The target was a DUF5082 domain-containing protein from Lachnospiraceae.

Target sequence: MQEVTNYGKELREAIHAGEAAMQKLENAEKYLSSAKSWGWLDVIGGGSVISFVKHWKVNSAMEELEEVKKALWNFQRELQDINDCVGMNIEIDNFLVFADFFFDNFLVDLMVQQKIGEMQDQVVNARINVNRVLKELYRIERGVEF

Starting binder sequence: SNNFDERLKRMPQGKRPIAKQLLKLYRKEYKKLKKISDNKKTLKDAEKLMKKMEKILNKKDFDRKDVKKVDKLIDKITKDLMILEQ

In silico complex, binder last:
Amino acid sequence: MQEVTNYGKELREAIHAGEAAMQKLENAEKYLSSAKSWGWLDVIGGGSVISFVKHWKVNSAMEELEEVKKALWNFQRELQDINDCVGMNIEIDNFLVFADFFFDNFLVDLMVQQKIGEMQDQVVNARINVNRVLKELYRIERGVEF
Amino acid sequence: SNNFDERLKRMPQGKRPIAKQLLKLYRKEYKKLKKISDNKKTLKDAEKLMKKMEKILNKKDFDRKDVKKVDKLIDKITKDLMILEQ
Repeated sequence: MQEVTNYGKELREAIHAGEAAMQKLENAEKYLSSAKSWGWLDVIGGGSVISFVKHWKVNSAMEELEEVKKALWNFQRELQDINDCVGMNIEIDNFLVFADFFFDNFLVDLMVQQKIGEMQDQVVNARINVNRVLKELYRIERGVEF
Repeated sequence: SNNFDERLKRMPQGKRPIAKQLLKLYRKEYKKLKKISDNKKTLKDAEKLMKKMEKILNKKDFDRKDVKKVDKLIDKITKDLMILEQ
């Protein structure tokens, strides 16, 4: 009885965090695409204008990637709480392994080097992983039916 | 919280100087293009947008919402200047 009640609460919190992470990932992809599109434009005013537009756009993308990191961190914590309540789930465990890799210096190194295409790939990969575990959480939610 | 919240809180402050410098570059380029362009509609639009950008950049409480407004203005102003340079 007590474990089912705590499990239901943690499940809803995890779903909310996962949905928030999906939203941040969509925003980051939009800003990365914008930053990439400015990289191929012709020069205005000897290049100074476009250079600063690129600088602004890259910084905007970095800001959105920081939001993604925060959202994924929160989601990771909520998923760990679910594991504490019910034990191991393969999709949750697979995401936790992915999240550990995502939070090492790999993404930070890409952000420092401004490798926009590789950052886009990482955002897509993160979206796939979040979606996969969200589908599992929705499946569990339907099976529990509070 | 941890360093995510601190970084996100500081980012508008760090971006404001970049946008102010960009506005200076926009005005410099606009002045050159105004001398040679007969596209009065696009010149008027670019000037209006640069004034709006300046107003936002001078707000006391420059926040993430303002950053998003400036981002859209940068797209529009740069597009106008590219049209005028043709």

All structures and changes in binding described here were computed, not measured.

Trial 1 made the substitutions A19M, L25F and D71Q. In binder helix 1, Ala19 lay against target Trp56, and Leu25 against target Ser48, Val49 and Phe52. In helix 3, Asp71 hydrogen-bonded to target Trp56 and paired with Lys57. Predicted recognition of the target was far poorer than for the incumbent, the starting design. No reliable pose emerged; crowding by the larger side chains or loss of the aspartate's charge could have been responsible.

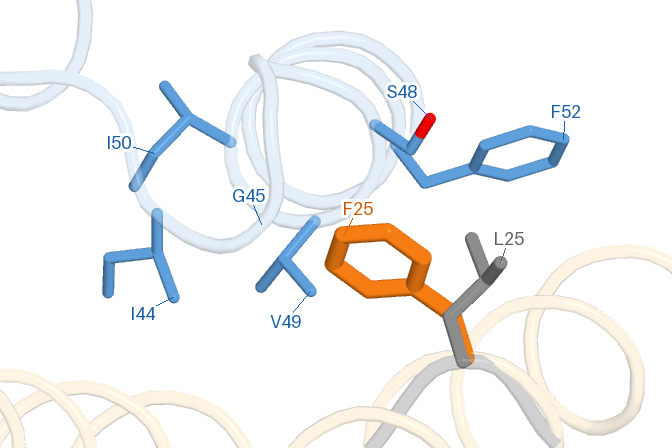
L25F near target Ser48, Val49 and Phe52, overlaid on the earlier pose; in all close-ups the old side chain is gray, the new one orange and target residues blue. Each close-up shows one of several predicted models, with close polar atoms joined by dashes; the description keeps to bonds found in a majority of the models.

Trial 2 introduced T78K and M82P in helix 3, where Thr78 met target Trp38 and Met82 met target Ile44. The variant showed a large loss in predicted affinity and could not be placed with confidence. Lysine may have been unsuited to this nonpolar patch, and proline may have disrupted the helix.

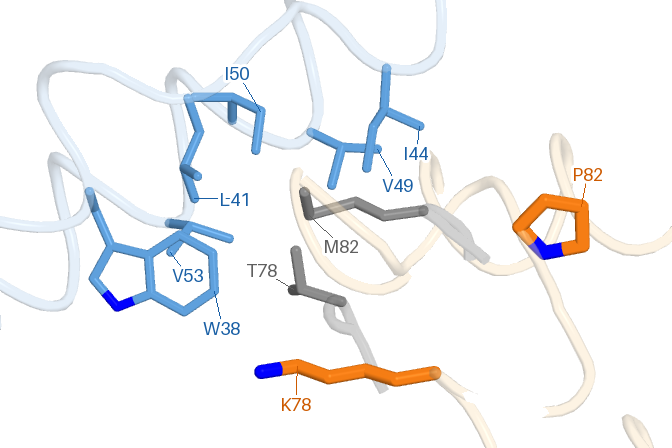
T78K and M82P near target Trp38, Leu41 and Ile44, overlaid on the earlier pose.

Trial 3 combined L22S and R64W. Binder Leu22 rested on target Val49, Phe52 and Val53, while Arg64 formed salt bridges with target Glu63 and Glu67. The predicted verdict on binding was strongly unfavorable, and the pose was uncertain. Removing a hydrophobic anchor and a complementary charge together was a plausible cause.

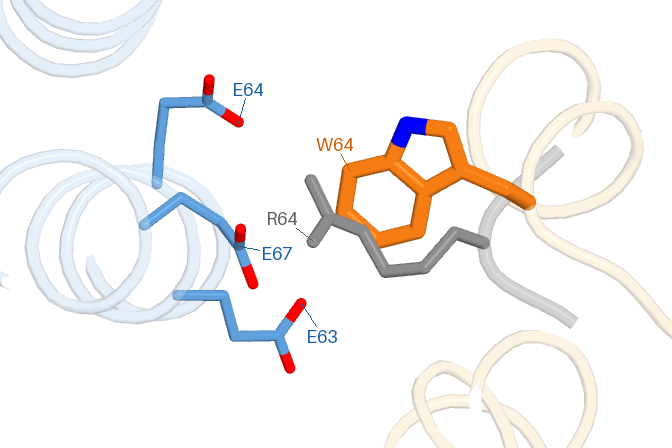
R64W beside target Glu63, Glu64 and Glu67.

Trial 4 tested M11N and D75Q. Binder Met11 packed against target Met62 and Glu63, and Asp75 paired with target Lys57. This binder was predicted to fall far short of the incumbent and yielded no dependable complex. Asparagine probably could not replace methionine's nonpolar reach, although glutamine also removed a charge.

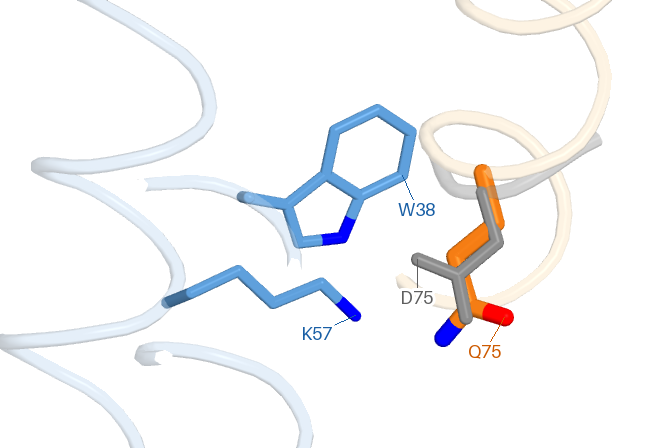
D75Q beside target Trp38 and Lys57.

Trial 5 paired F4Y with R64E. Binder Phe4 lay against target Lys69, Lys70 and Trp73, and Arg64 engaged target Glu63 and Glu67. Modelled affinity sank below the incumbent's. Tyr4 only grazed target Lys24 and Glu67, and binder Arg7 and Leu8 lost their packing on target Glu66. The new glutamate sat near target Glu64, suggesting that repulsion accompanied the displacement of helix 1.

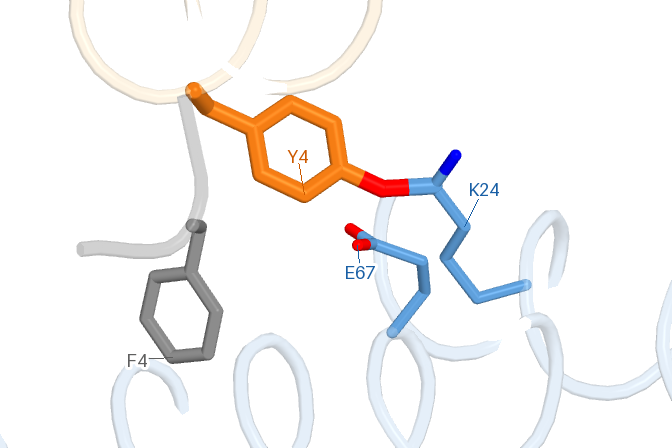
F4Y near target Lys24 and Glu67, with the old binder overlaid on the new pose.

Trial 6 made Y26T and M82F, at binder residues that touched target Val49 and Ile44, respectively. Predicted binding strength seemed about level with the incumbent's, and neither substitution was kept. Phe82 retained the Ile44 contact, whereas Thr26 scarcely reached Val49. Binder Glu29 left target Ile44, and Asp71 gained a hydrogen bond to target Tyr31. This edge of the interface appeared tolerant.

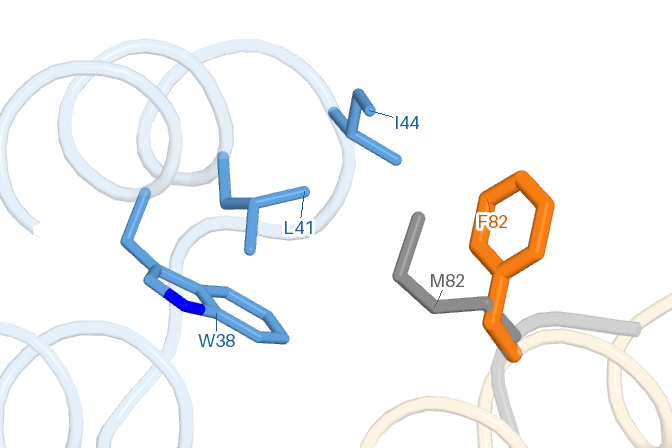
M82F beside target Trp38, Leu41 and Ile44.

Trial 7 introduced N3K, D75N and M82R. Binder Asn3, in a loop, had no persistent target contact; Asp75 paired with target Lys57, and Met82 touched target Ile44. Predicted recognition was essentially intact, and the incumbent stayed. Lys3 remained uninvolved, Asn75 hydrogen-bonded to Lys57, and Arg82 lay against Ile44. A neutral polar partner for Lys57 thus seemed adequate at position 75.

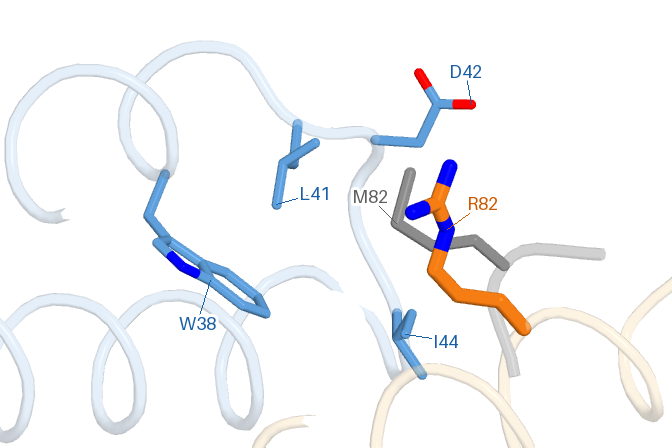
M82R beside target Trp38, Leu41, Asp42 and Ile44.

Trial 8 combined L22M, Y26A and V67I. Binder Leu22 covered target Val49, Phe52 and Val53, Tyr26 touched target Val49, and Val67 met target Trp56. The calculation indicated a loss in affinity. Met22 kept only Phe52, Ala26 made no lasting contact, and Ile67 merely brushed Trp56 and Glu63. Binder Glu29 and Met82 also left target Ile44. Thinner hydrophobic packing probably outweighed new contacts made by binder Asp75 and Thr78.

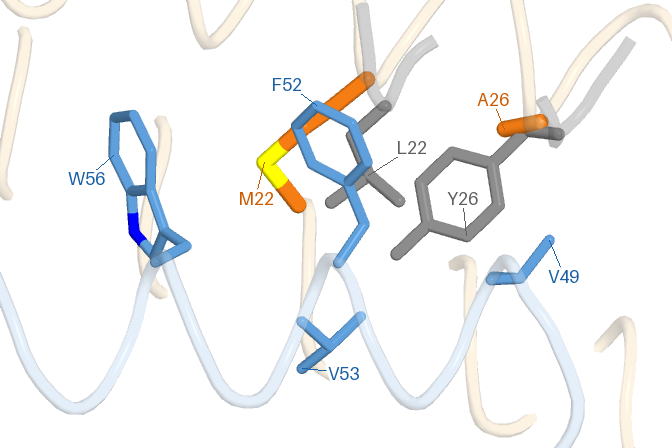
L22M and Y26A beside target Val49, Phe52, Val53 and Trp56.

Trial 9 tested L25W, R64A and D71Y. Binder Leu25 contacted target Ser48, Val49 and Phe52, Arg64 paired with target Glu63 and Glu67, and Asp71 engaged target Trp56 and Lys57. The computed verdict was strongly unfavorable, with no trustworthy pose. Charged partners had been removed and bulky rings added, and either could have spoiled the fit.

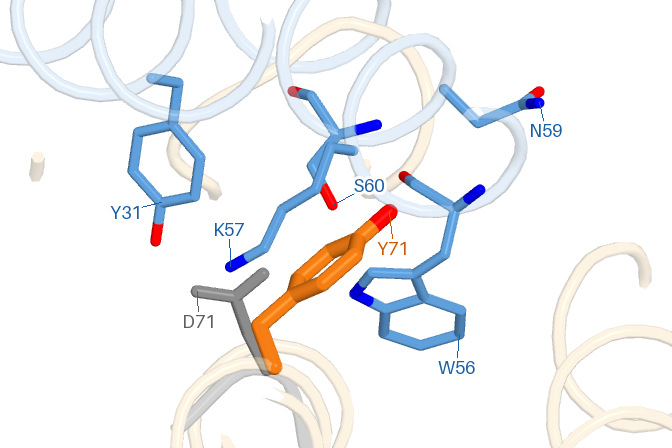
D71Y near target Tyr31, Trp56, Lys57 and Ser60, overlaid on the earlier pose.

Trial 10 made K15I, E29V and T78R. Binder Lys15 packed against target Trp56 and Asn59, hydrogen-bonded to Ser60 and paired with Glu63; Glu29 touched target Ile44, and Thr78 target Trp38. This binder greatly underperformed the incumbent in the prediction, and its placement was unresolved. Isoleucine offered no polar tip, and arginine at 78, like lysine earlier, may have been too long or too highly charged.

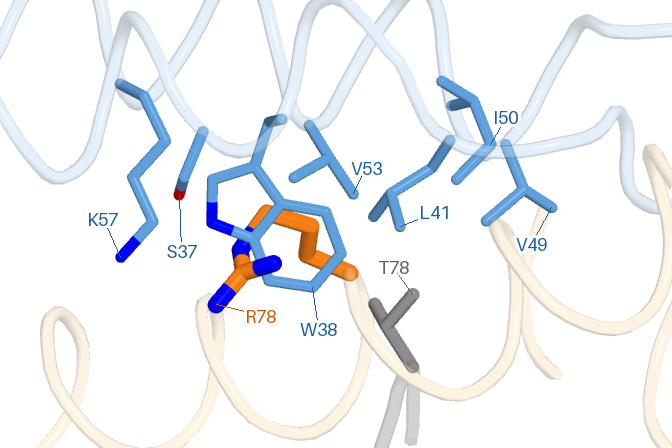
T78R near target Trp38, Ile50, Val53 and Lys57, overlaid on the earlier pose.

Trial 11 paired R64Y with T78L, replacing binder residues that engaged target Glu63 and Glu67, and target Trp38, respectively. Predicted affinity dropped below the incumbent's. Leu78 reached target Ile50 and Val53 as well as Trp38, but Tyr64 offered only a hydrogen bond to target Glu64. Binder Phe4 lost target Trp73, and Arg7 and Leu8 their packing on target Glu66. Extra local packing apparently did not offset these losses and the missing salt bridges.

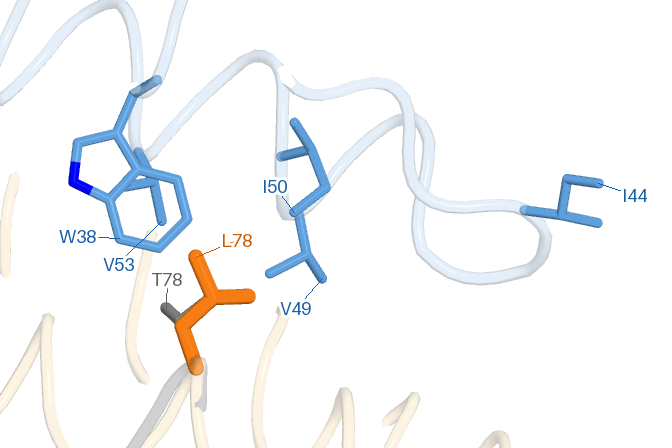
T78L beside target Trp38, Ile50 and Val53.

Trial 12 introduced K15P, D71Q and I74F. All three original binder residues touched target Trp56; Lys15 also paired with target Glu63 and Asp71 with Lys57, while Ile74 met target Val53. Expected binding strength was far lower than the incumbent's, and no credible pose was found. Proline within helix 1, the lost carboxylate or the larger ring could each have disturbed the arrangement around Trp56.

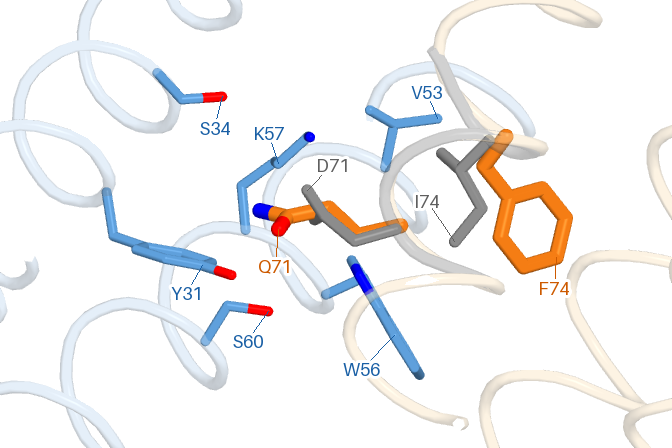
D71Q and I74F near target Val53, Trp56 and Lys57, overlaid on the earlier pose.

Trial 13 combined M11N and E29H. Binder Met11 lay against target Met62 and Glu63, and Glu29 against target Ile44. Modelled recognition was far poorer, without a well-defined complex. The parallel with trial 4 cast suspicion on the loss of methionine's packing, although M11N was never tested alone.

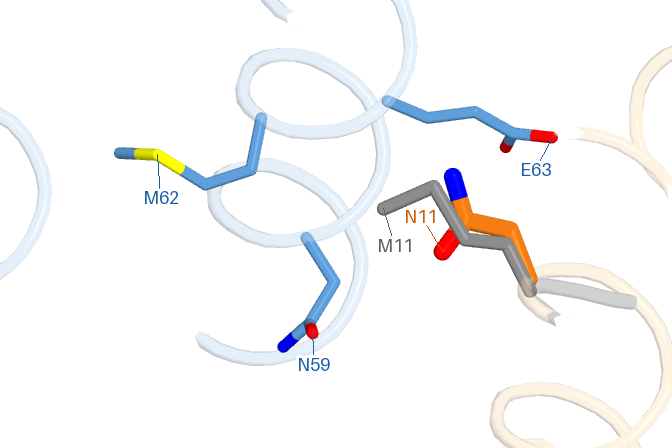
M11N near target Asn59, Met62 and Glu63, overlaid on the earlier pose.

Trial 14 tested L25M, Y26F and T78N. Binder Leu25 touched target Ser48, Val49 and Phe52, Tyr26 target Val49, and Thr78 target Trp38. The variant registered a predicted loss in affinity. Each new side chain kept its predecessor's partners, but binder Leu22 lost target Val49, and Glu29 and Met82 lost target Ile44. Even modest changes in shape may therefore have loosened neighboring contacts.

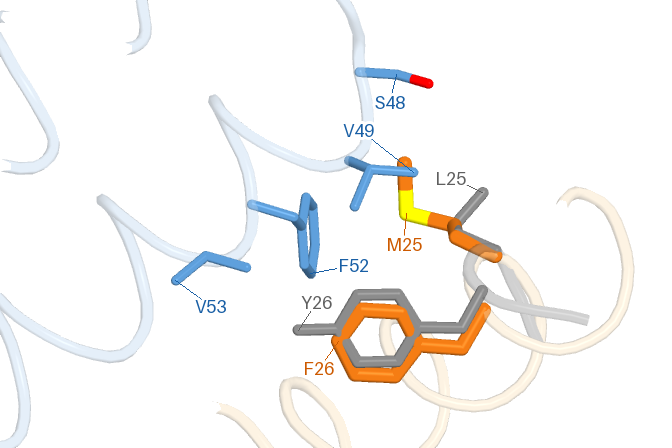
L25M and Y26F beside target Ser48, Val49, Phe52 and Val53.

Trial 15 made F4P, R64H and I74V. Binder Phe4 met target Lys69, Lys70 and Trp73, Arg64 paired with target Glu63 and Glu67, and Ile74 covered target Val53 and Trp56. The predicted verdict was unfavorable. Pro4 and Val74 retained those partners, but His64 only hydrogen-bonded to Glu63. Binder Ile18 left target Trp56, and Leu22 left target Val49. Weaker charge pairing and looser packing were likely contributors.

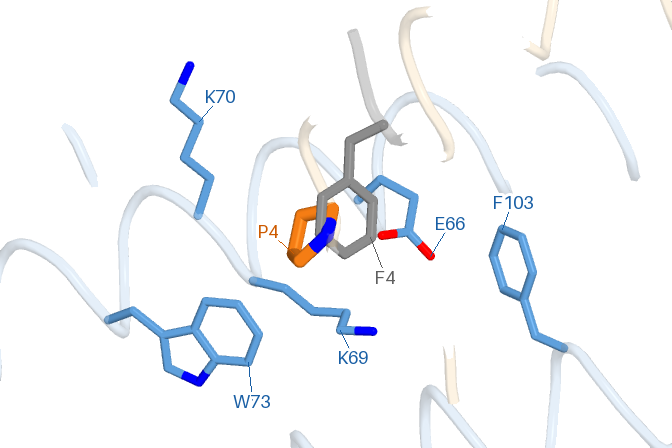
F4P beside target Glu66, Lys69, Lys70 and Trp73.

Trial 16 paired D5S with T78S. Binder Asp5 formed a salt bridge with target Lys70, and Thr78 touched target Trp38. This binder was computed to underperform the incumbent. Ser5 hardly reached Lys70, and although Ser78 stayed on Trp38, binder Leu22 lost target Val49 and Glu29 lost target Ile44. Either the missing charge pair or the missing methyl group could have mattered.

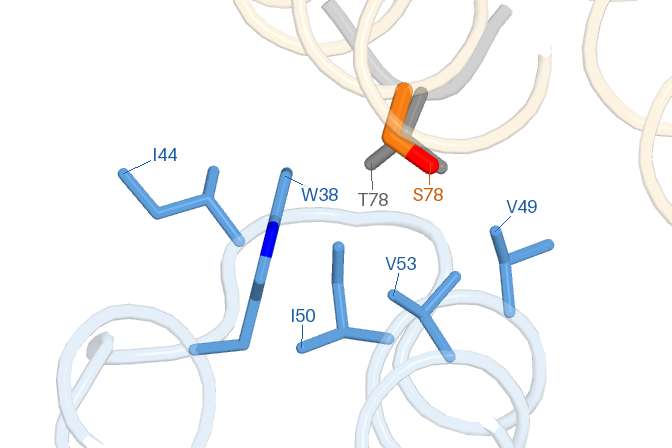
T78S beside target Trp38, Ile50 and Val53.

Trial 17 introduced K15Q and I18F in helix 1. Binder Lys15 engaged target Trp56, Asn59, Ser60 and Glu63, and Ile18 lay against target His55 and Trp56. Predicted affinity rose above the incumbent's, and both substitutions were carried forward. Gln15 kept only the packing on Trp56, while Phe18 added target Phe52 to the earlier contacts. Broader aromatic packing may have helped, though the two effects were not separated. Unlike isoleucine or proline, glutamine also preserved a flexible, polar side chain suited to a helix.

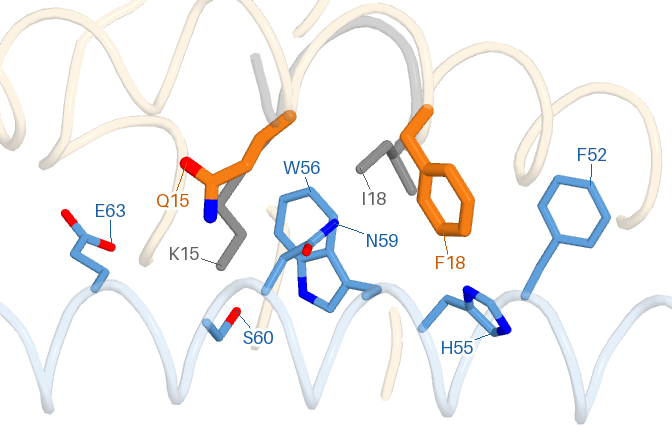
K15Q and I18F beside target Phe52, His55, Trp56, Asn59 and Glu63.

Trial 18 combined P12A, A19G and M82K. In the new incumbent, Pro12 made no sustained target contact, Ala19 touched target Trp56, and Met82 touched target Leu41 and Ile44. Computed binding strength seemed higher, and this variant became the incumbent. Ala12 only grazed target Glu63, Gly19 scarcely met Trp56, and Lys82 had no steady partner. However, binder Met11 gained target Glu66, and Gln15 gained packing on target Asn59 and a hydrogen bond to the Trp56 backbone, while binder Lys68 lost a salt bridge with target Glu64. Removing the proline or trimming position 19 may have let helix 1 settle closer.

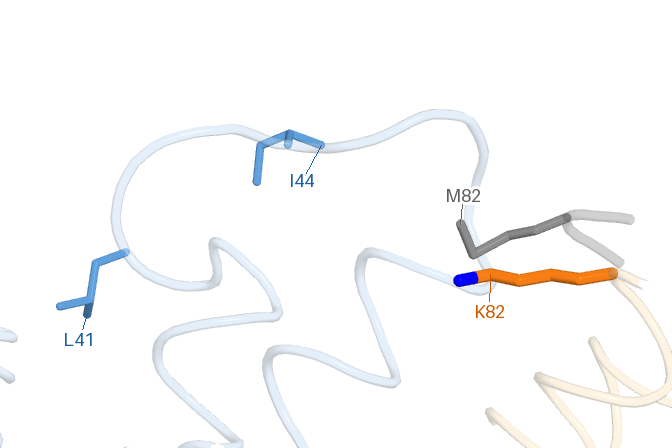
M82K beside target Leu41 and Ile44.

Trial 19 tested A12E, L22F and R64A. Binder Ala12 lay just within reach of target Glu63, Leu22 covered target Val49, Phe52 and Val53, and Arg64 paired with target Glu63, Glu64 and Glu67. Predicted recognition was far poorer, and the substitutions were discarded. Glu12 approached the like charge of target Glu67, Phe22 kept only Val53, and Ala64 lost contact. Binder Lys68 switched from target Glu67 to Glu64. Poorer charge complementarity and reduced hydrophobic coverage probably both contributed.

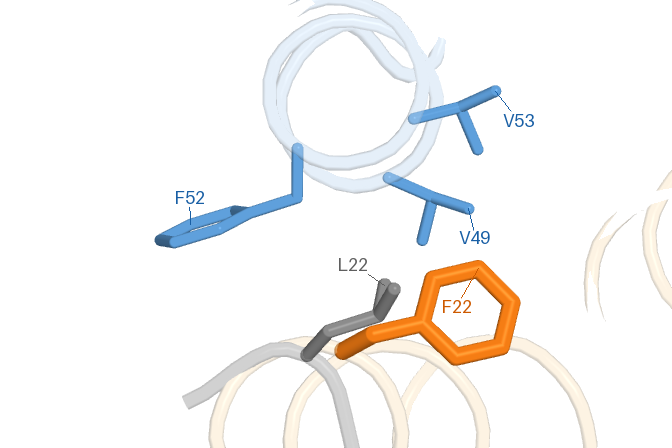
L22F beside target Val49, Phe52 and Val53.

The best design overall came from trial 18 and carried P12A, K15Q, I18F, A19G and M82K. It was predicted to bind far better than the starting design, with a confidently modelled interface.

Final binder sequence: SNNFDERLKRMAQGQRPFGKQLLKLYRKEYKKLKKISDNKKTLKDAEKLMKKMEKILNKKDFDRKDVKKVDKLIDKITKDLKILEQ

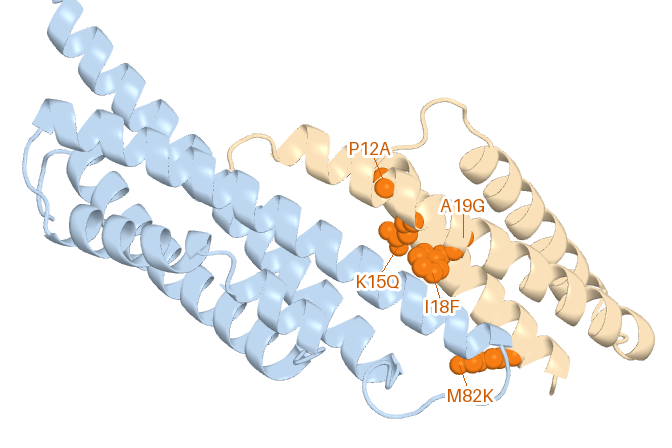
The final complex, with the target pale blue, the binder pale orange and side chains that differ from the start shown as orange spheres.

Because substitutions were always combined, preferences at single positions remained inferences. The predictions favored aliphatic packing on the target's hydrophobic patch, with binder Leu22 and Leu25 over target Val49 and Phe52, and Val67, Val70 and Ile74 against target Trp56. That tryptophan also took hydrogen bonds from binder Gln15, at its backbone, and Asp71, which paired with target Lys57 as well. The target's acidic stretch of Glu63, Glu64, Glu66 and Glu67 favored positive partners in binder Arg7 and Arg64; every variant lacking Arg64 fared worse. Nearby, the models favored nonpolar binder Phe4, Leu8 and Met11, Asp5 opposite target Lys70, and small residues at binder positions 12 and 19. Phe18 arrived with an improvement but was not a steady contact in the final model, so its role remained uncertain.

Threonine was preferred at binder position 78, against target Trp38, whereas position 75 accepted aspartate or asparagine and position 82 tolerated several side chains. The predictions argued against aromatic rings at binder positions 22, 25, 71 and 74, asparagine at 11, long basic residues at 78, acidic residues at 12 or 64, and new prolines in the contacting helices.